Engineer: An arginine on one of the target's helices sits where the binder's long loop and both its helices converge. The target is a bacterial dinitrogenase iron-molybdenum cofactor biosynthesis domain-containing protein, and the design is a 67-residue minibinder.

Target: MIAVVPVTAEGRTGHSWGKAPRVAVATVSDGAITDWQEHEVRWDVSHDEGTEGSHHARVARFLLDHQVGAVVVDHMGAGMVRMLASMDIRVLQATQDDAHEAVLAAVRAVPA

Starting design: SLIAYLRLLLLKIRIVPDFLNFPDRPLPFPATPGDDDEYGEGVDERKLAFEMAEEFQRQLAEEAAAQ

Predicted starting complex, target first:
């Protein structure tokens, strides 16, 4: 499973999804993270460079390009939740401050 | 580039009609509207759908030009 989580430079779970400056793309297999790639997506900047919808579409393109199946977040706006549902991407609750632990805990909660 | 174009087209036709046709369906995750995220005010789903469609169309044109 490929999951995305907003992440700080210190490895903590980021608060914002739609304005996240940085995200991690994690590959989770057999209860373990097997790959961890951080991206300076600068959605905080992208959000202001066009319209709200153009920003949503650019986020959708990122998730498509990385074959993402789940996102791990503390909060998410209704527009993003609806868009991800249309893409069959799970939106999972972040319950840990450490970003690796947040991904593992969220993915373990997903039914087989 | 054809594969990239088709994937992007599929993305557009999945997302945009869903916003326009089913704006009131329950969301699978509790949303936090108008907080510190992408929308400072309430979500106008029709406006959002139109704006997404314009951007997806622009991306499709870029893929077509890139071949």
């Amino acid at each position: 499973m490929i999951a995305v989580v907003p992440v700080t430079a210190e490895g903590r779970t980021g608060h914002s999804w739609g304005k996240a400056p940085r995200v991690a793309v994690a590959t989770v297999s057999d209860g373990a993270i097997t790959d961890w790639q951080e991206h300076e997506v600068r959605w905080d900047v992208s959000h202001d460079e066009g319209t709200e919808g153009s920003h949503h579409a650019r986020v959708a393109r990122f998730l498509l390009d990385h074959q993402v199946g789940a996102v791990v977040v503390d909060h998410m706006g209704a527009g993003m939740v609806r868009m991800l549902a249309s893409m069959d991407i799970r939106v999972l609750q972040a319950t840990q401050d450490d970003a690796h632990e947040a991904v593992l805990a969220a993915v373990r909660a997903v039914p087989a | 580039s054809l594969i990239a174009y088709l994937r992007l087209l599929l993305l557009k036709i999945r997302i945009v009609p869903d916003f326009l046709n089913f704006p009131d369906r329950p969301l699978p995750f509790p949303a936090t509207p108008g907080d510190d995220d992408e929308y400072g005010e309430g979500v106008d789903e029709r406006k959002l759908a139109f704006e997404m469609a314009e951007e997806f169309q622009r991306q499709l044109a870029e893929e077509a030009a890139a071949q």

Analyst: All structures and binding outcomes here are computed predictions, with no laboratory measurement behind them. Each mutant is built on and compared with the reference, the best design so far.

Engineer: What happens with E38I, L48Y and E55Y?

Analyst: Binder Glu38 hydrogen-bonds to the target's Gly77 backbone, while Leu48 and Glu55 lie along the target helix spanning Glu52 to Arg58. The result is a predicted loss. Both tyrosines keep the helix contacts, and Tyr48 adds a hydrogen bond to target His56, but Ile38 leaves Gly77, which may outweigh that addition.

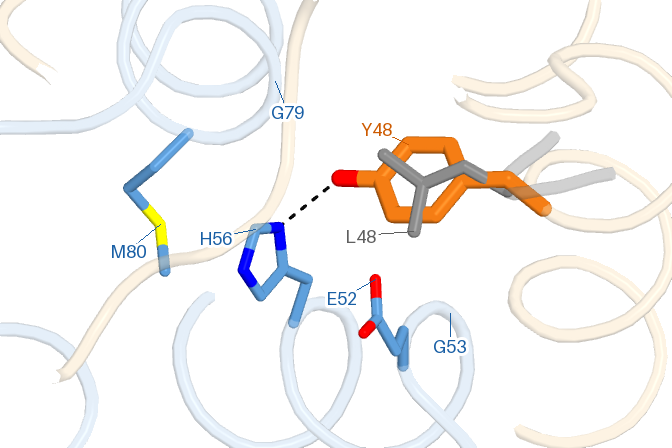
L48Y is shown with the old side chain gray, the new one orange, and target residues including Glu52, Gly53 and His56 blue. Throughout, dashed lines are the polar contacts of just the one model drawn; the text counts only contacts that most of the models share.

Engineer: And L27V, P30K and F50L?

Analyst: Binder Leu27 rests on target Ala78, Val81 and Arg82, Pro30 grazes Met76, and Phe50 has no lasting contact. The modelled interaction gets weaker. Val27 misses Ala78, and binder Phe29 loses target Val73 and Leu92, so the shorter side chain may seat the loop less well.

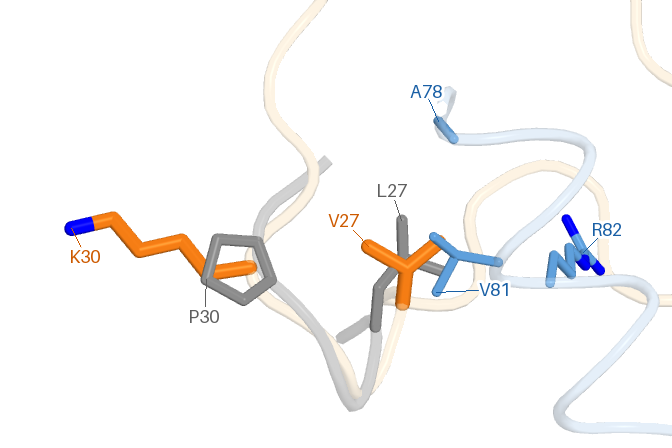
L27V and P30K appear with target Ala78, Val81 and Arg82.

Engineer: What about R7K, R14K, A31Y and E51T?

Analyst: Binder Arg7 brushes target Leu64, Arg14 meets Ser86, Met87 and Asp88, Ala31 touches Ala78, and Glu51 contacts Thr51 and Gly53. This brings a predicted loss. Lys14 keeps the Asp88 salt bridge and Tyr31 adds target Gly77, but binder Phe29 slips from Val73, Leu92 and Gln93, a possible cause.

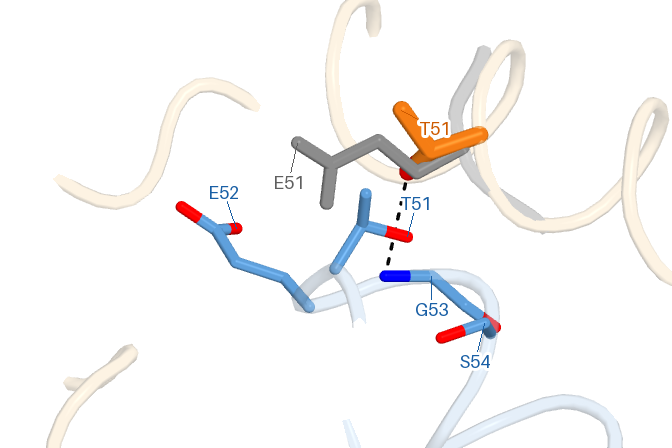
E51T is drawn beside target Thr51 through Ser54.

Engineer: How do D18S, R25Q, F29H and M52S fare?

Analyst: Binder Asp18 hydrogen-bonds to target Ser86, Arg25 is near Arg82, Phe29 covers a patch around Val73, Val81 and Val91, and Met52 touches Gly53 and His56. The predicted loss is large, with no reliable placement of the binder. Polar histidine may suit those valines poorly, though its effect is not isolated.

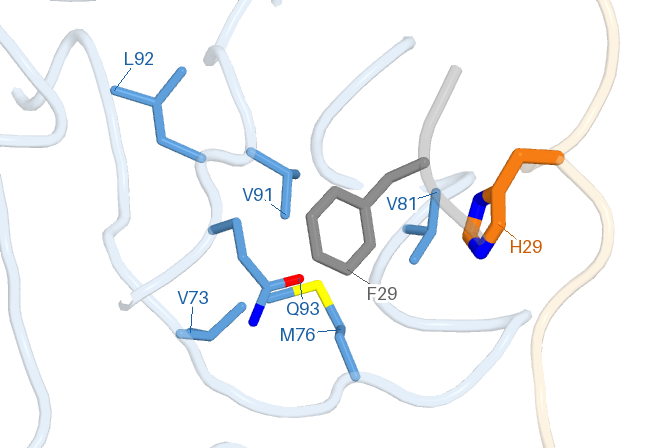
F29H is laid onto the earlier pose near target Val73, Val81 and Val91.

Engineer: Take L8M, E38Y, F56L and E63Q.

Analyst: Binder Leu8 leans on target Arg61, Glu63 forms a salt bridge with it, Glu38 bonds to Gly77, and Phe56 covers Ala57 and Ala60. The modelled interaction gets much weaker. New contacts are uncertain, but removing a charge pair and shrinking the cover over the alanines could both hurt.

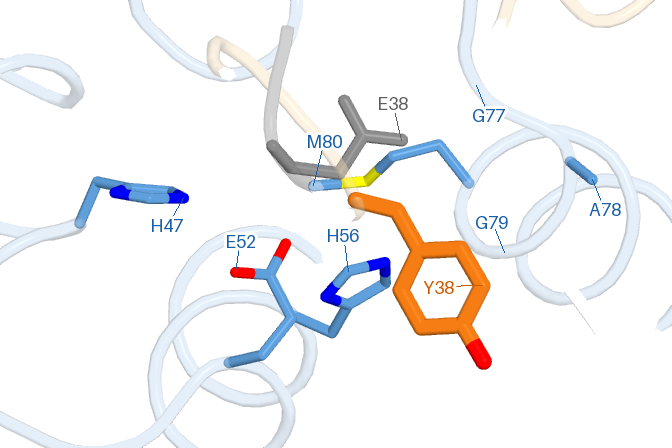
E38Y is overlaid on the earlier pose near target Gly77, Ala78 and Gly79.

Engineer: What follows from L27K, D36S, E45L and E51L?

Analyst: Binder Leu27 sits against target Ala78, Val81 and Arg82, Asp36 skims Ser16 and Lys19, Glu45 pairs with Arg82, and Glu51 bonds to the Gly53 backbone. A large predicted loss follows, without a dependable pose. Possibly lysine fits the greasy surface badly, and Leu51 cannot replace glutamate's hydrogen bond.

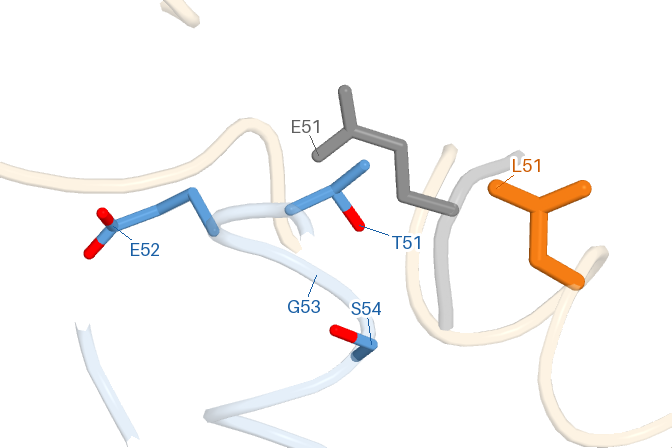
E51L is placed on the earlier pose beside target Thr51 and Gly53.

Engineer: And L8Y, F19M, P23T and L27E?

Analyst: Binder Leu8 touches target Arg61, while Phe19, Pro23 and Leu27 surround Arg82, Pro23 through a backbone hydrogen bond. The modelled interaction is far weaker. Tyr8 gains hydrogen bonds to target Arg61 and Asp65, but Met19 loses Gly79 and Met83, Thr23 disengages, and Glu27 only grazes Val81. The packing around Arg82 probably matters more than the new bonds.

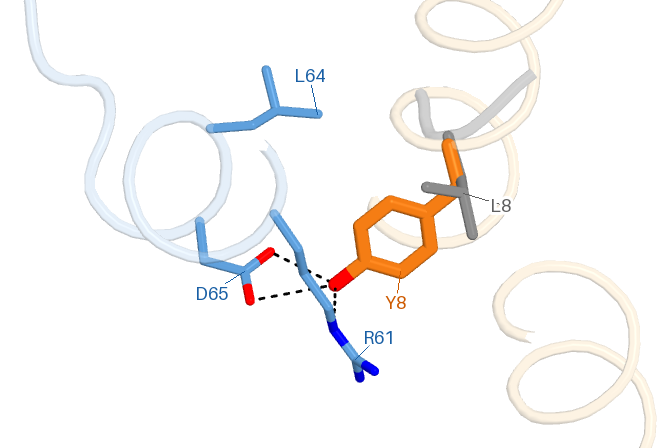
L8Y appears with target Arg61, Leu64 and Asp65.

Engineer: What do D37G, Y39P and F50R do?

Analyst: Binder Asp37 bonds to the target's Gly77 backbone, Tyr39 touches Glu52, and Phe50 has no stable partner. Predicted binding is about unchanged, and the reference stays. None of the new residues holds a contact, suggesting the old contacts are dispensable.

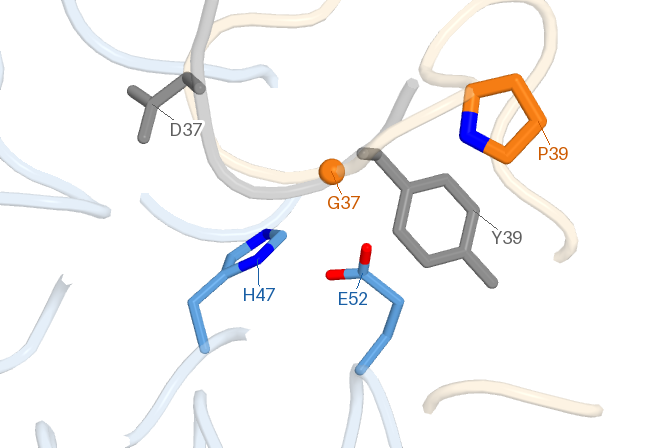
D37G and Y39P are shown near target His47 and Glu52, with the old binder laid onto the new pose.

Engineer: How about F29W, D35A and D37G?

Analyst: Binder Phe29 occupies the target's valine patch, Asp35 has no steady partner, and Asp37 bonds to Gly77. This is a predicted gain, and the mutant becomes the reference. Trp29 keeps the valines, reaches target His75 and hydrogen-bonds to the Val91 backbone, which tryptophan's ring NH allows. Ala35 touches target Met76, and binder Asp36 now bonds to the Gly18 and Gly77 backbones. The larger ring and a resettled loop may both contribute.

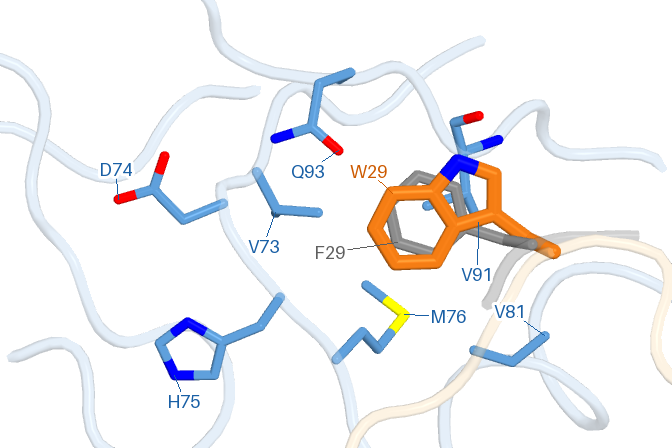
F29W is drawn among target Val73, His75, Val81, Val91 and Gln93.

Engineer: What comes of L11A, R25K, E45M and Q59L?

Analyst: Binder Leu11 touches target Ala60, Leu64 and Met87, Arg25 and Glu45 engage Arg82, and Gln59 meets Arg61. The modelled interaction gets stronger, so all four carry forward. Ala11 retains only Leu64, and Lys25 lies against Arg82 despite their like charges. Met45 gives up the salt bridge but touches target Ala78 as well as Arg82, while Leu59 spans Ala57, Arg58 and Arg61. Nonpolar packing along the arginines' carbon chains could explain the gain.

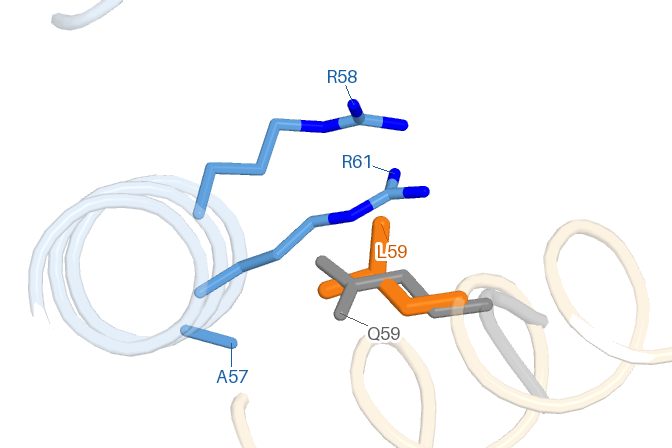
Q59L appears beside target Ala57, Arg58 and Arg61.

Engineer: And F22I, G37K, E51P and E55M?

Analyst: Binder Phe22 bonds through its backbone to target Arg82, Gly37 brushes Lys19 and His47, Glu51 bonds to Gly53, and Glu55 pairs with target Arg58. The predicted loss is large, leaving the pose unresolved. Proline may disrupt the binder's second helix, and methionine cannot keep the salt bridge.

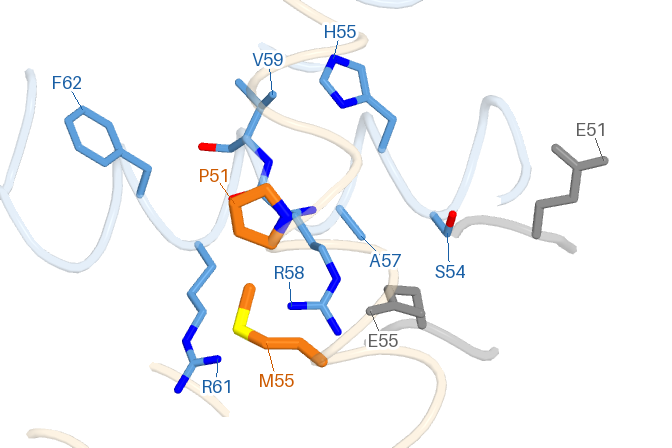
E51P and E55M are laid onto the earlier pose near target Ser54, Ala57 and Arg58.

Engineer: Consider F22D, K25A, W29F and T32P.

Analyst: Binder Phe22 and Lys25 contact target Arg82, Trp29 covers the valines, and Thr32 shares a backbone hydrogen bond with Met76. The modelled interaction weakens sharply, and no trustworthy arrangement emerges. Phenylalanine lacks the ring NH and proline the backbone NH, so the loop may lose its attachment.

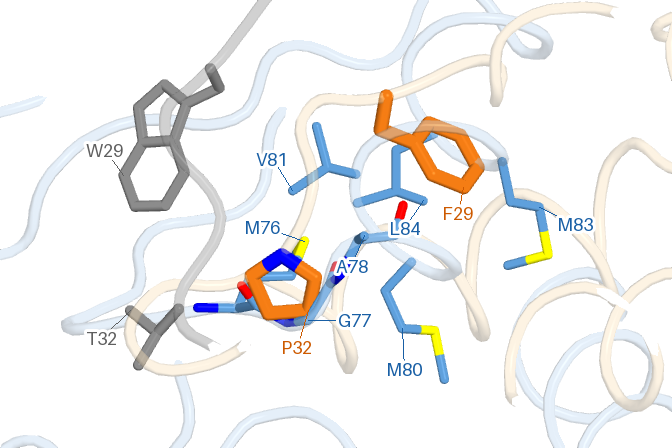
W29F and T32P are overlaid on the earlier pose with target Met76, Gly77 and Val81.

Engineer: What about F19W, P28D, E38N and E55K?

Analyst: Binder Phe19 rests on target Arg82 and Met83, and Pro28 on Val81 and Ala85. Glu38 now bonds to the target's Ala78 and Gly79 backbones, and Glu55 pairs with its Arg58. There is a large predicted loss, with contacts too uncertain to read. Aspartate on a nonpolar surface and lysine facing arginine are plausible liabilities.

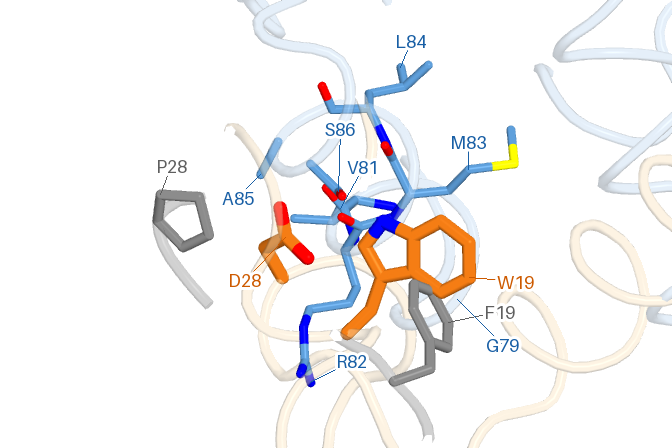
F19W and P28D are set on the earlier pose near target Val81, Arg82, Met83 and Ala85.

Engineer: How does the mutant with D18L, F22Y and D36L compare?

Analyst: Binder Asp18 forms a salt bridge with target Arg82, Phe22 bonds to that arginine, and Asp36 bonds to Gly18 and Gly77. The modelled interaction becomes far weaker, with no settled pose. Leucine cannot reproduce either aspartate's polar side-chain contacts, which may be why.

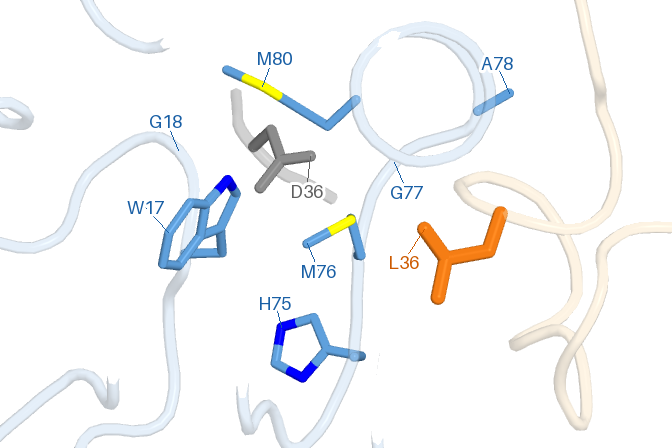
D36L is laid onto the earlier pose among target Gly18, Met76, Gly77 and Met80.

Engineer: And F19W, E38M and E51Y?

Analyst: Binder Phe19 touches target Arg82 and Met83, while Glu38 bonds to Ala78 and Gly79, and Glu51 to Gly53. A large predicted loss results, and the binder's position is unclear. Both glutamates meet backbone near the start of a target helix, where free NH groups favor hydrogen-bond acceptors. Losing that fit could hurt, as could tryptophan's bulk.

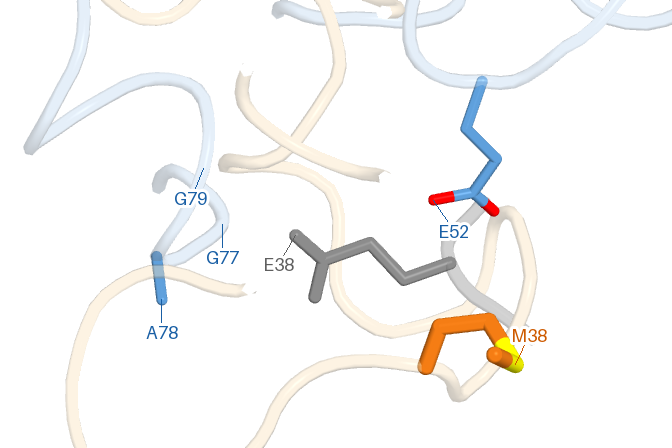
E38M is placed on the earlier pose by target Gly77, Ala78 and Gly79.

Engineer: What happens with L10E, A49G and A66R?

Analyst: None of these binder residues has a persistent target contact. The modelled interaction holds roughly level, so the reference remains. Arg66 approaches the like charge of target Arg61, perhaps tolerable at a mobile chain end.

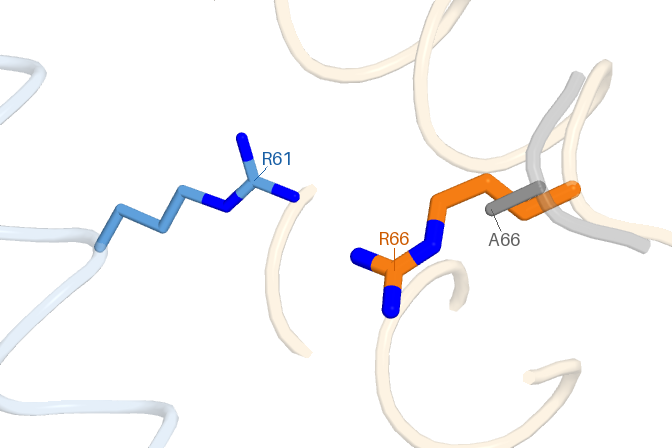
A66R is shown with target Arg61.

Engineer: And F22D, K25A, W29F and E38D?

Analyst: Binder Phe22 and Lys25 meet target Arg82, Trp29 bonds to Val91, and Glu38 reaches Ala78 and Gly79. The predicted loss is large, with no credible pose. Aspartate may be too short at 38. However, the other three substitutions also appear in the T32P mutant, so they may account for both losses.

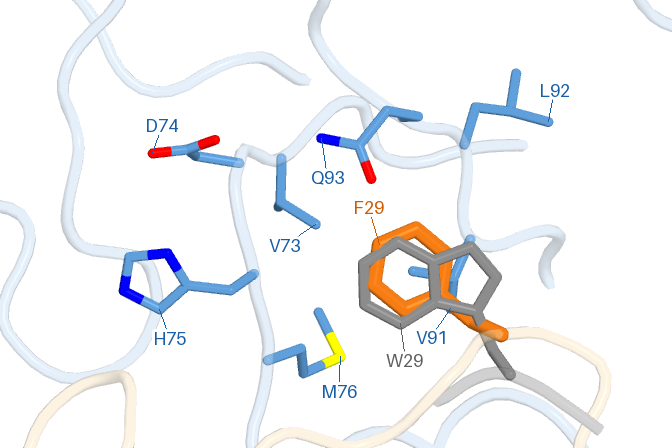
W29F appears with target Val73, His75, Val91 and Gln93.

Engineer: Which design comes out best overall?

Analyst: The one carrying L11A, R25K, F29W, D35A, D37G, E45M and Q59L. It shows a large predicted gain over the start, and its interface is modelled with confidence.

Final design: SLIAYLRLLLAKIRIVPDFLNFPDKPLPWPATPGADGEYGEGVDMRKLAFEMAEEFQRLLAEEAAAQ

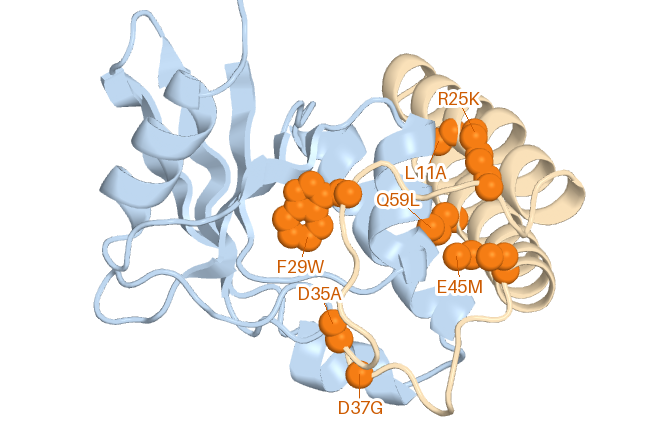
The final complex shows the target pale blue and the binder pale orange, with side chains that differ from the start as orange spheres.

Engineer: So what does this target want from a binder?

Analyst: Since the substitutions come in groups, single-position preferences are inferences. The predictions favor tryptophan at binder position 29, covering the target's valines and bonding to its Val91 backbone. Around target Arg82 and its helix, they favor nonpolar packing from binder Phe19, Leu27, Pro28 and Met45, with Asp18 supplying the opposite charge.

They also favor acidic side chains at binder 36, 38 and 51 for hydrogen bonds to the target backbone, with Thr32 pairing its own backbone with target Met76. Along the target's Ala57 to Arg61 stretch, binder Phe56 and Leu59 supply packing, while Glu55, Glu62 and Glu63 form salt bridges.

The predictions argue against charge at binder 27 or 28, smaller rings at 29, tryptophan at 19, proline at 32 or 51, and replacing Glu38 or Glu51. Binder positions 10, 39, 49, 50 and 66 appear to leave more room for change.